Side-chain replacements in an antibody Fv against the acetolactate synthase small subunit

The surface covered by this antibody Fv lay on the acetolactate synthase small subunit from Actinomycetes. It centred on a helix bearing both charged and nonpolar side chains, together with the loop and strand that follow it.

Target sequence: MSVHTLSVLVENKPGVLARVSGLFSRRGFNIESLAVGPTENPEVSRMTIVVAVEELPLEQVTKQLNKLVNVIKIVELEQSTAVQRELLLVKVRADNTVRSQVLETVQLFRAKVVDVSPEALTVEATGTSDKIGALLRMLEPYGIRELVQSGMVAVGRGARSITATSPR

Starting design: VH: QVQLQESGPGLVKPSQTLSLTCSFSGFSLSSSLTIVGWIRQPSGKGLEWLAHIWWDNVIYYNPSLKSRLTISKDTSKNQVSLKITSVTAADTAVYFCARTKLVPKRKNSWGQGTLVTVSS VL: DIQMTQSTSSLSASVGDRVTITCRASQSRSSNVNWYQQKPGKAVKLLIYWTDNLQSGVPSRFSGSGSGTDYTLTISSLQQEDFATYFCQQTNSGTRTFGQGTKLEIK

Modelled complex:
Amino acid sequence: MSVHTLSVLVENKPGVLARVSGLFSRRGFNIESLAVGPTENPEVSRMTIVVAVEELPLEQVTKQLNKLVNVIKIVELEQSTAVQRELLLVKVRADNTVRSQVLETVQLFRAKVVDVSPEALTVEATGTSDKIGALLRMLEPYGIRELVQSGMVAVGRGARSITATSPR
Amino acid sequence: QVQLQESGPGLVKPSQTLSLTCSFSGFSLSSSLTIVGWIRQPSGKGLEWLAHIWWDNVIYYNPSLKSRLTISKDTSKNQVSLKITSVTAADTAVYFCARTKLVPKRKNSWGQGTLVTVSS
Amino acid sequence: DIQMTQSTSSLSASVGDRVTITCRASQSRSSNVNWYQQKPGKAVKLLIYWTDNLQSGVPSRFSGSGSGTDYTLTISSLQQEDFATYFCQQTNSGTRTFGQGTKLEIK
């Protein structure tokens, strides 16, 4: 079992997300992370998909994805050659008795408090999976009321761009 | 639906290594916010947490047992394993594996447990 | 390091009674204290997470409370199916500590 990060460029048209996700669902794959958004070209969207697979099944899925008329390009990104980030918003119990301790943890991780209430703080953090995991472990004793993660976004390191008009 | 099942040797001789396996269905070990671990219960006694592994492969052990414990996961088989070295009669217990998610409703699923007896 | 103490190992009560089970932490480190129910032949069941949050599917007669070092599980009107062993457990940045358990028996 291995975890793979796919960057999929698609035409920005209705129904494309459903078709892409449907291929994974029909094959029984569990998408570990999915992020979708526009690129510098407004007609092109980029999907970052993290999936846990066996080696052979991934190749079959990427071949099927390439057959979709709205799929422009598929690139697998390796952790060592990509910059990867995820946004976390986490609501932590932080009444007056523990608020300063929670704030100290937030500062240590260079995260931000983005909402304050008498009983809770909402914390924003961005980073790699390791940073996000470490922050969540440090906040666990206080109590996490809710959280949301954006999904992983990733881009290759260096000067090359997968969205550039390079040879296919 | 989430299911967990422990398997182990039943009987182990003192000084040997006890090996346990927890097999899962209904979730992935690499799913975000998933924590899987081991708890044991000697006959007539309370629960003792042993170890757990987080979705990002961070591992924690019970400090009093750390030198004898090894937890590992095999994502391709959907399994988590525990090894306890140099066992004694004090290691005789029912061994449970359990899965939880961090939030928002902390889901918690335990296996039925497997008895391991350490006897000479 | 941290110990959780359930000073009462066995408690007798009748159906309909209000029952309180207590748990004391050796240090005031976290309010992330959970309560579990164990019955013979059944999987251990989470009742209360983070001191006072009722787990999905658990009857509303169960409640939790506490702060600092002192935590309680309350059953407001005891039912026949509630006779079991109850454990508290504190979560402390990656580690877990269980209390010794309190067996709730028919009076």

All structures and binding changes described here were predicted by computation, not observed in experiments. Residues are numbered sequentially along each chain, without an antibody numbering scheme. Binder residues are marked VH or VL, and unmarked residues belong to the target.

At the start, CDR-H2 lay against L136, R137 and E140 of the helix, CDR-L1 met its end at P141, and CDR-H1 and CDR-H3 reached L147 on the strand. Each variant was made from the best design so far, called the reference, and compared with it.

1. The first variant combined VH S32->R with VL S93->V, and it was predicted to bind more tightly than the starting design. Both serines had only grazed the target. In CDR-H1, the longer arginine formed a salt bridge with E86 and a hydrogen bond to Q149. In CDR-L3, valine settled against the nonpolar M138 and P141. Either replacement could have supplied the gain, and both were carried forward in the new reference.

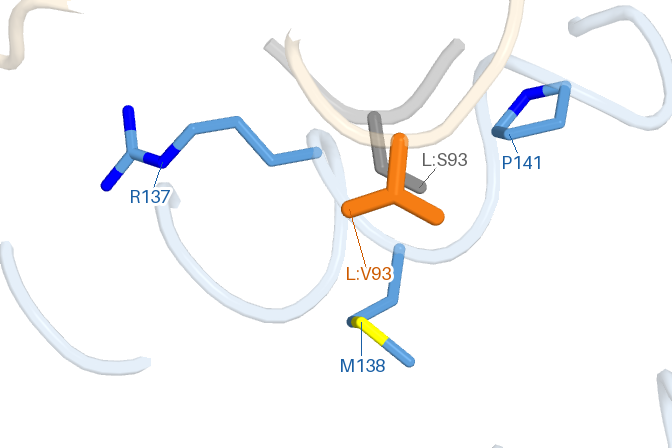
VL S93->V beside R137, M138 and P141, with the old side chain gray, the new one orange and target residues blue. Dashes in these pictures mark polar contacts in a single prediction; the discussion ignores those that don't recur across predictions.

2. VH D56->A, VH V103->P and VL S31->T were together classed by the prediction as strongly affinity-reducing. No reliable pose emerged, so only the old contacts offered clues. Alanine could not keep the aspartate's salt bridge to R137, and proline may have distorted CDR-H3 where valine had rested on I144 and L147. The VL serine had made only glancing contacts. The reference was kept.

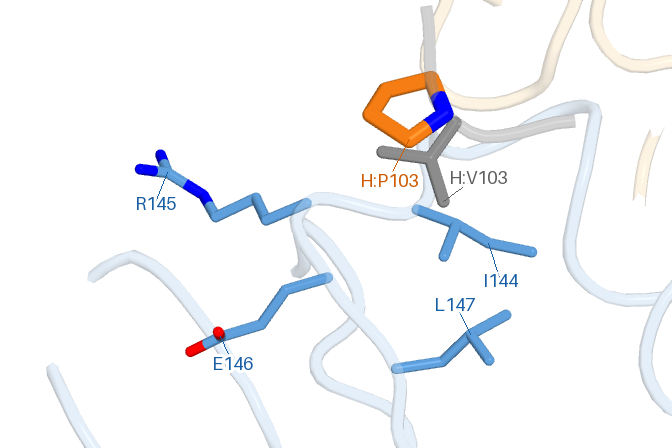
VH V103->P, overlaid on the reference pose, near I144, R145, E146 and L147.

3. Carrying VH I35->L, VL N32->P and VL N92->I, the binder was severely impaired in modelled binding. VL N32 had hydrogen-bonded to the backbone of E140 and P141. Proline, lacking both a side-chain amide and a backbone NH, merely lay against P141 and Y142. The other two positions lost their faint contacts. The pose also shifted, giving VH R106 a salt bridge to E140 but separating VH W55 from L136 and VH Y60 from R137. The missing hydrogen bonds plausibly contributed, and the variant was dropped.

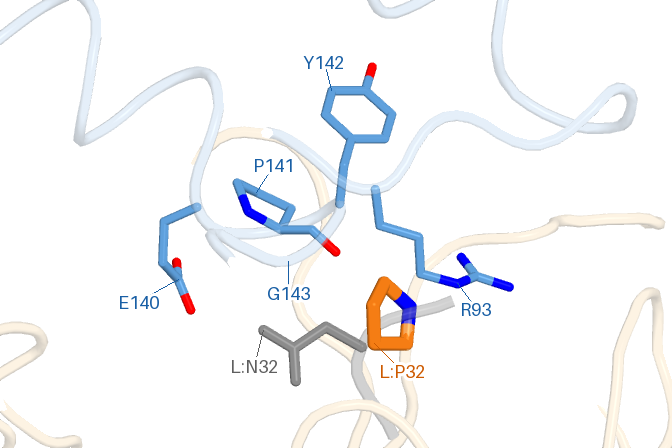
VL N32->P with R93 and the stretch from E140 to G143.

4. With VH D56->Y and VH V58->E, the computed verdict was a large impairment. Tyrosine touched D130 and G133 and hydrogen-bonded to the latter's backbone, but the salt bridge to R137 was gone. Glutamate found no lasting partner where valine had leaned on R137. Moving the negative charge along CDR-H2 thus did not restore the ion pair, and the reference stood.

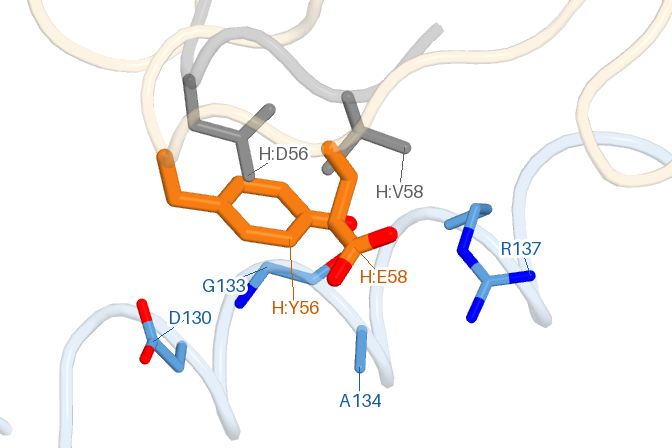
VH D56->Y and VH V58->E near D130, G133, A134 and R137.

5. For the variant with VH I35->Q and VH D56->T, predicted affinity fell far below that of the reference. The complex could not be modelled with confidence. Threonine removed the charge facing R137, while glutamine put a polar group at a position that had scarcely reached E140 and might instead support the Fv's own packing. Neither replacement was retained.

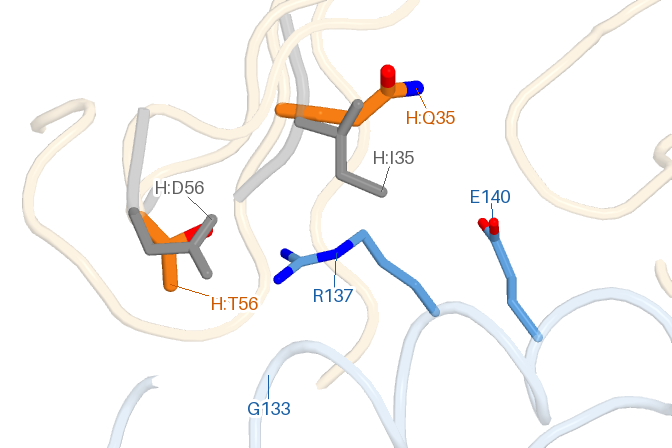
VH D56->T and VH I35->Q, overlaid on the reference pose, with G133, R137 and E140.

6. Next came VH L33->I with VL R96->F, and the resulting binder was expected to be much looser than the reference. Isoleucine only brushed L147, against which leucine had packed. Phenylalanine gave up the arginine's salt bridge to E140 and made no stable contact. A new hydrogen bond from VL N32 to E140 apparently did not compensate, and the pair was discarded.

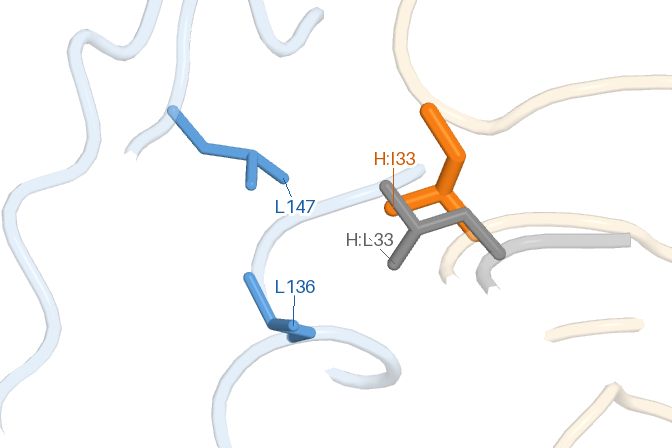
VH L33->I beside L136 and L147.

7. The combination of VH I35->H, VL W50->L and VL T51->Q was computed to be sharply affinity-reducing. In CDR-L2, the broad tryptophan ring had covered R93, G143, I144 and R145. Leucine kept the backbone hydrogen bond to R93 but packed against G143 alone. Glutamine hardly reached R93, histidine had no steady partner, and several VH contacts rearranged. Lost aromatic coverage was a likely cause, though it was not tested alone. The reference remained.

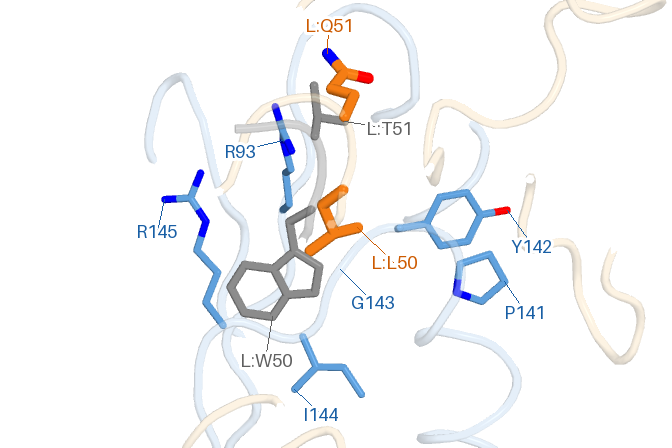
VL W50->L and VL T51->Q with R93 and the stretch from P141 to R145.

8. Bearing VH R32->L, VL N92->Y and VL V93->D, the binder was greatly weakened in predicted binding, and it was set aside. There was no trustworthy pose to inspect. Leucine could not have reproduced the arginine's polar bonds to E86 and Q149, and aspartate probably suited M138 and P141 poorly. Tyrosine added bulk where asparagine had only skimmed the target.

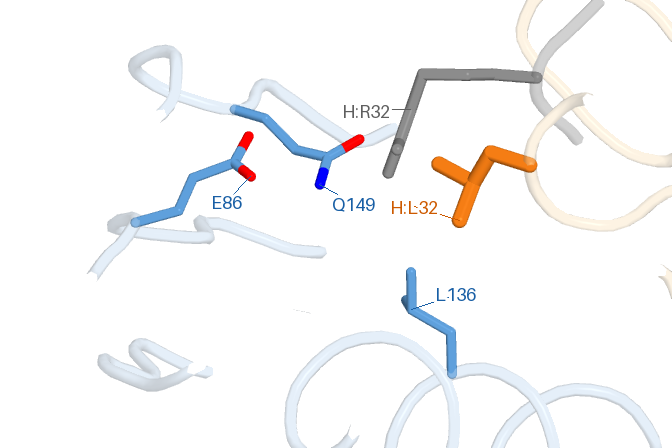
VH R32->L with E86, L136 and Q149.

9. For VL R29->V, VL N32->R and VL D52->E, the forecast was a major impairment. In the reference, VL R29 and VL D52 touched the target only lightly, whereas VL N32 bonded to the backbone at the helix end. Arginine may have been too long for that site, but without a dependable pose this remained conjecture. Nothing was carried forward.

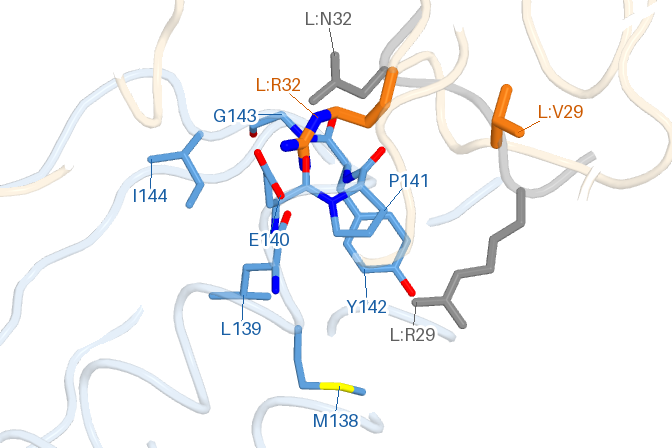
VL N32->R and VL R29->V, overlaid on the reference pose, along M138 to I144.

10. With VH Y60->F and VL V93->I, modelled affinity stayed about level. Phenylalanine lay against R137 as tyrosine had, suggesting that the hydroxyl was dispensable. Isoleucine preserved the nonpolar contact with M138, though not that with P141. The reference did not change.

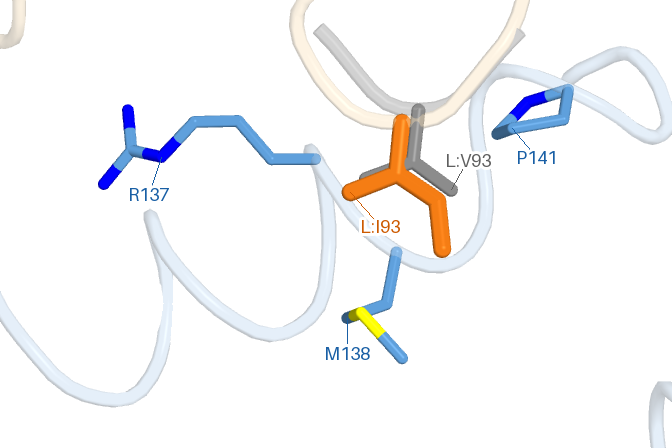
VL V93->I beside R137, M138 and P141.

11. VH W55->P, VH L102->I and VL N92->V were evaluated together, giving a binder predicted to be looser than the reference. Proline lost the tryptophan's contact with L136. In CDR-H3, leucine had fitted against L136, E140 and I144, but the differently branched isoleucine only grazed I144 and L147. The VL position remained marginal. Poorer filling of the hydrophobic patch may explain the decline, even though VH W54 now reached L136. The variant was not kept.

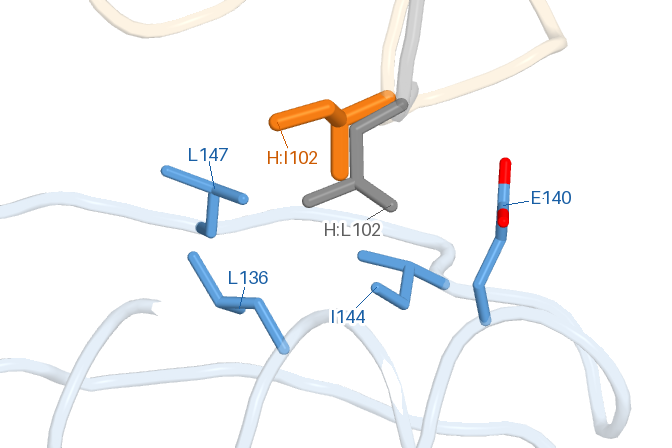
VH L102->I among L136, E140, I144 and L147.

12. The set VH L33->N, VH V58->I and VL S31->R was classed as roughly affinity-neutral in the prediction. Asparagine stayed against L147 and added a hydrogen bond to Q149, while isoleucine maintained the packing on R137. Arginine gained a salt bridge to D95 and a backbone hydrogen bond to R93, but it also approached the positive charge of R93. Attraction and repulsion may have cancelled, and the reference was retained.

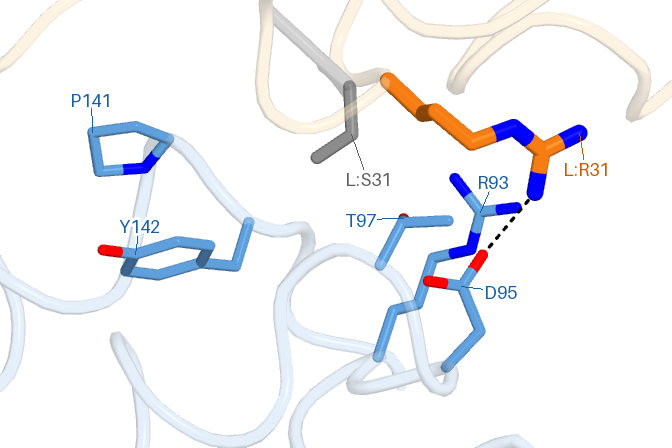
VL S31->R near R93, D95, T97, P141 and Y142.

13. Carrying VH L33->Y, VL T91->I and VL N92->S, the binder was improved in computed binding. Tyrosine kept the contact with L147, extended to L136 and hydrogen-bonded to Q149, its ring and hydroxyl suiting a nonpolar patch with a polar edge. Isoleucine rested on E140 as threonine had, serine just brushed P141, and VL S31 gained a backbone-to-backbone hydrogen bond with P141. Tyrosine offered the most visible explanation, but its share was not isolated. All three replacements entered the new reference.

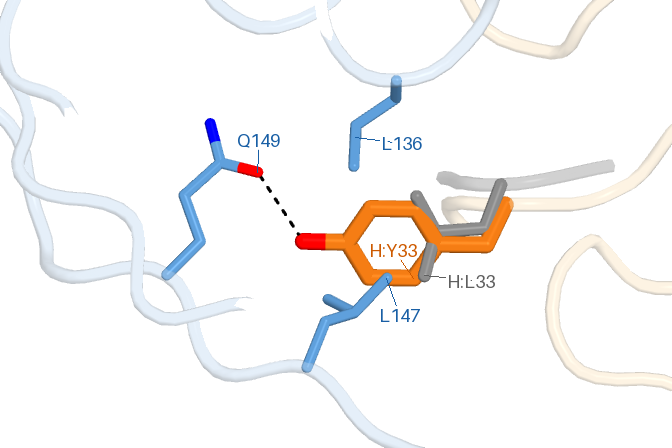
VH L33->Y with L136, L147 and Q149.

14. For VL N32->K with VL R96->V, the predicted verdict was an impairment. Lysine formed a salt bridge to E140 as the one from VL R96 disappeared, and valine made no lasting contact. The asparagine's hydrogen bonds to the target backbone were lost, as was that of VL S31. Supplying the charge from another position apparently could not replace this network, so the reference stood.

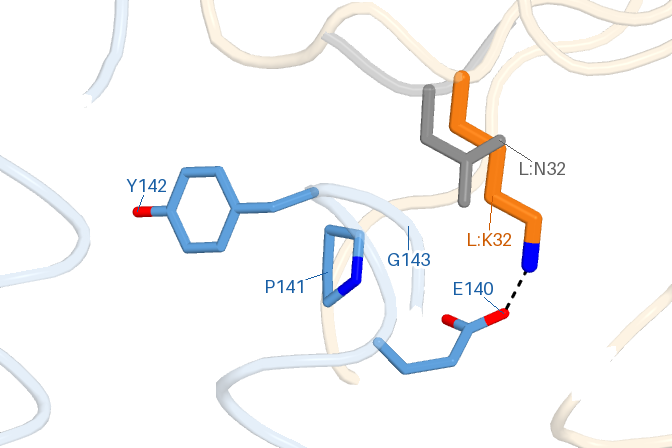
VL N32->K beside E140, P141, Y142 and G143.

The best design overall was variant 13, which carried VH S32->R, VH L33->Y, VL T91->I, VL N92->S and VL S93->V. It was predicted to bind far better than the starting design, and its interface was modelled with confidence.

Final design: VH: QVQLQESGPGLVKPSQTLSLTCSFSGFSLSSRYTIVGWIRQPSGKGLEWLAHIWWDNVIYYNPSLKSRLTISKDTSKNQVSLKITSVTAADTAVYFCARTKLVPKRKNSWGQGTLVTVSS VL: DIQMTQSTSSLSASVGDRVTITCRASQSRSSNVNWYQQKPGKAVKLLIYWTDNLQSGVPSRFSGSGSGTDYTLTISSLQQEDFATYFCQQISVGTRTFGQGTKLEIK

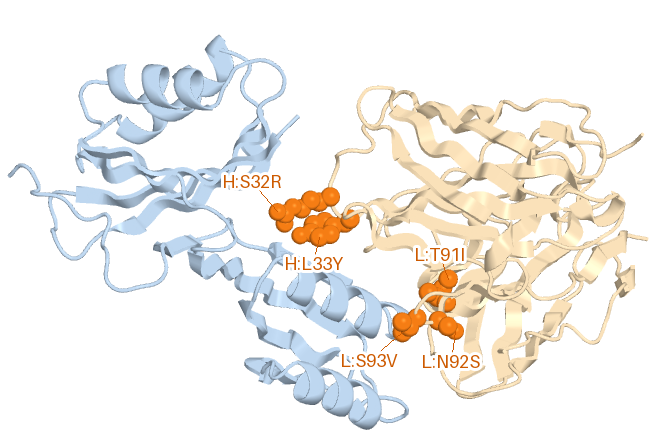
The final complex, with the target pale blue, the binder pale orange and side chains that differ from the start as orange spheres.

Because replacements always came in groups, the preferences of single positions remain inferences. On the helix, the predictions favored complementary charges, with aspartate at VH 56 facing R137 and arginine at VL 96 facing E140, plus asparagine at VL 32 to bond with the backbone. Around these, they favored broad nonpolar coverage: tryptophan at VH 55 and leucine at VH 102 over L136, tryptophan at VL 50 across R93 and G143 to R145, and valine or isoleucine at VL 93 against M138. On the strands, they favored arginine at VH 32 for E86 and Q149, and tyrosine at VH 33 for L147 and Q149.

Conservative replacements at VH 58 and VH 60 appeared tolerable. The predictions argued against removing or relocating the charges facing the helix, replacing VL N32, shrinking those tryptophans, or placing an acid beside M138. Every variant that introduced proline or altered VH I35 also fared worse, although each had other possible causes.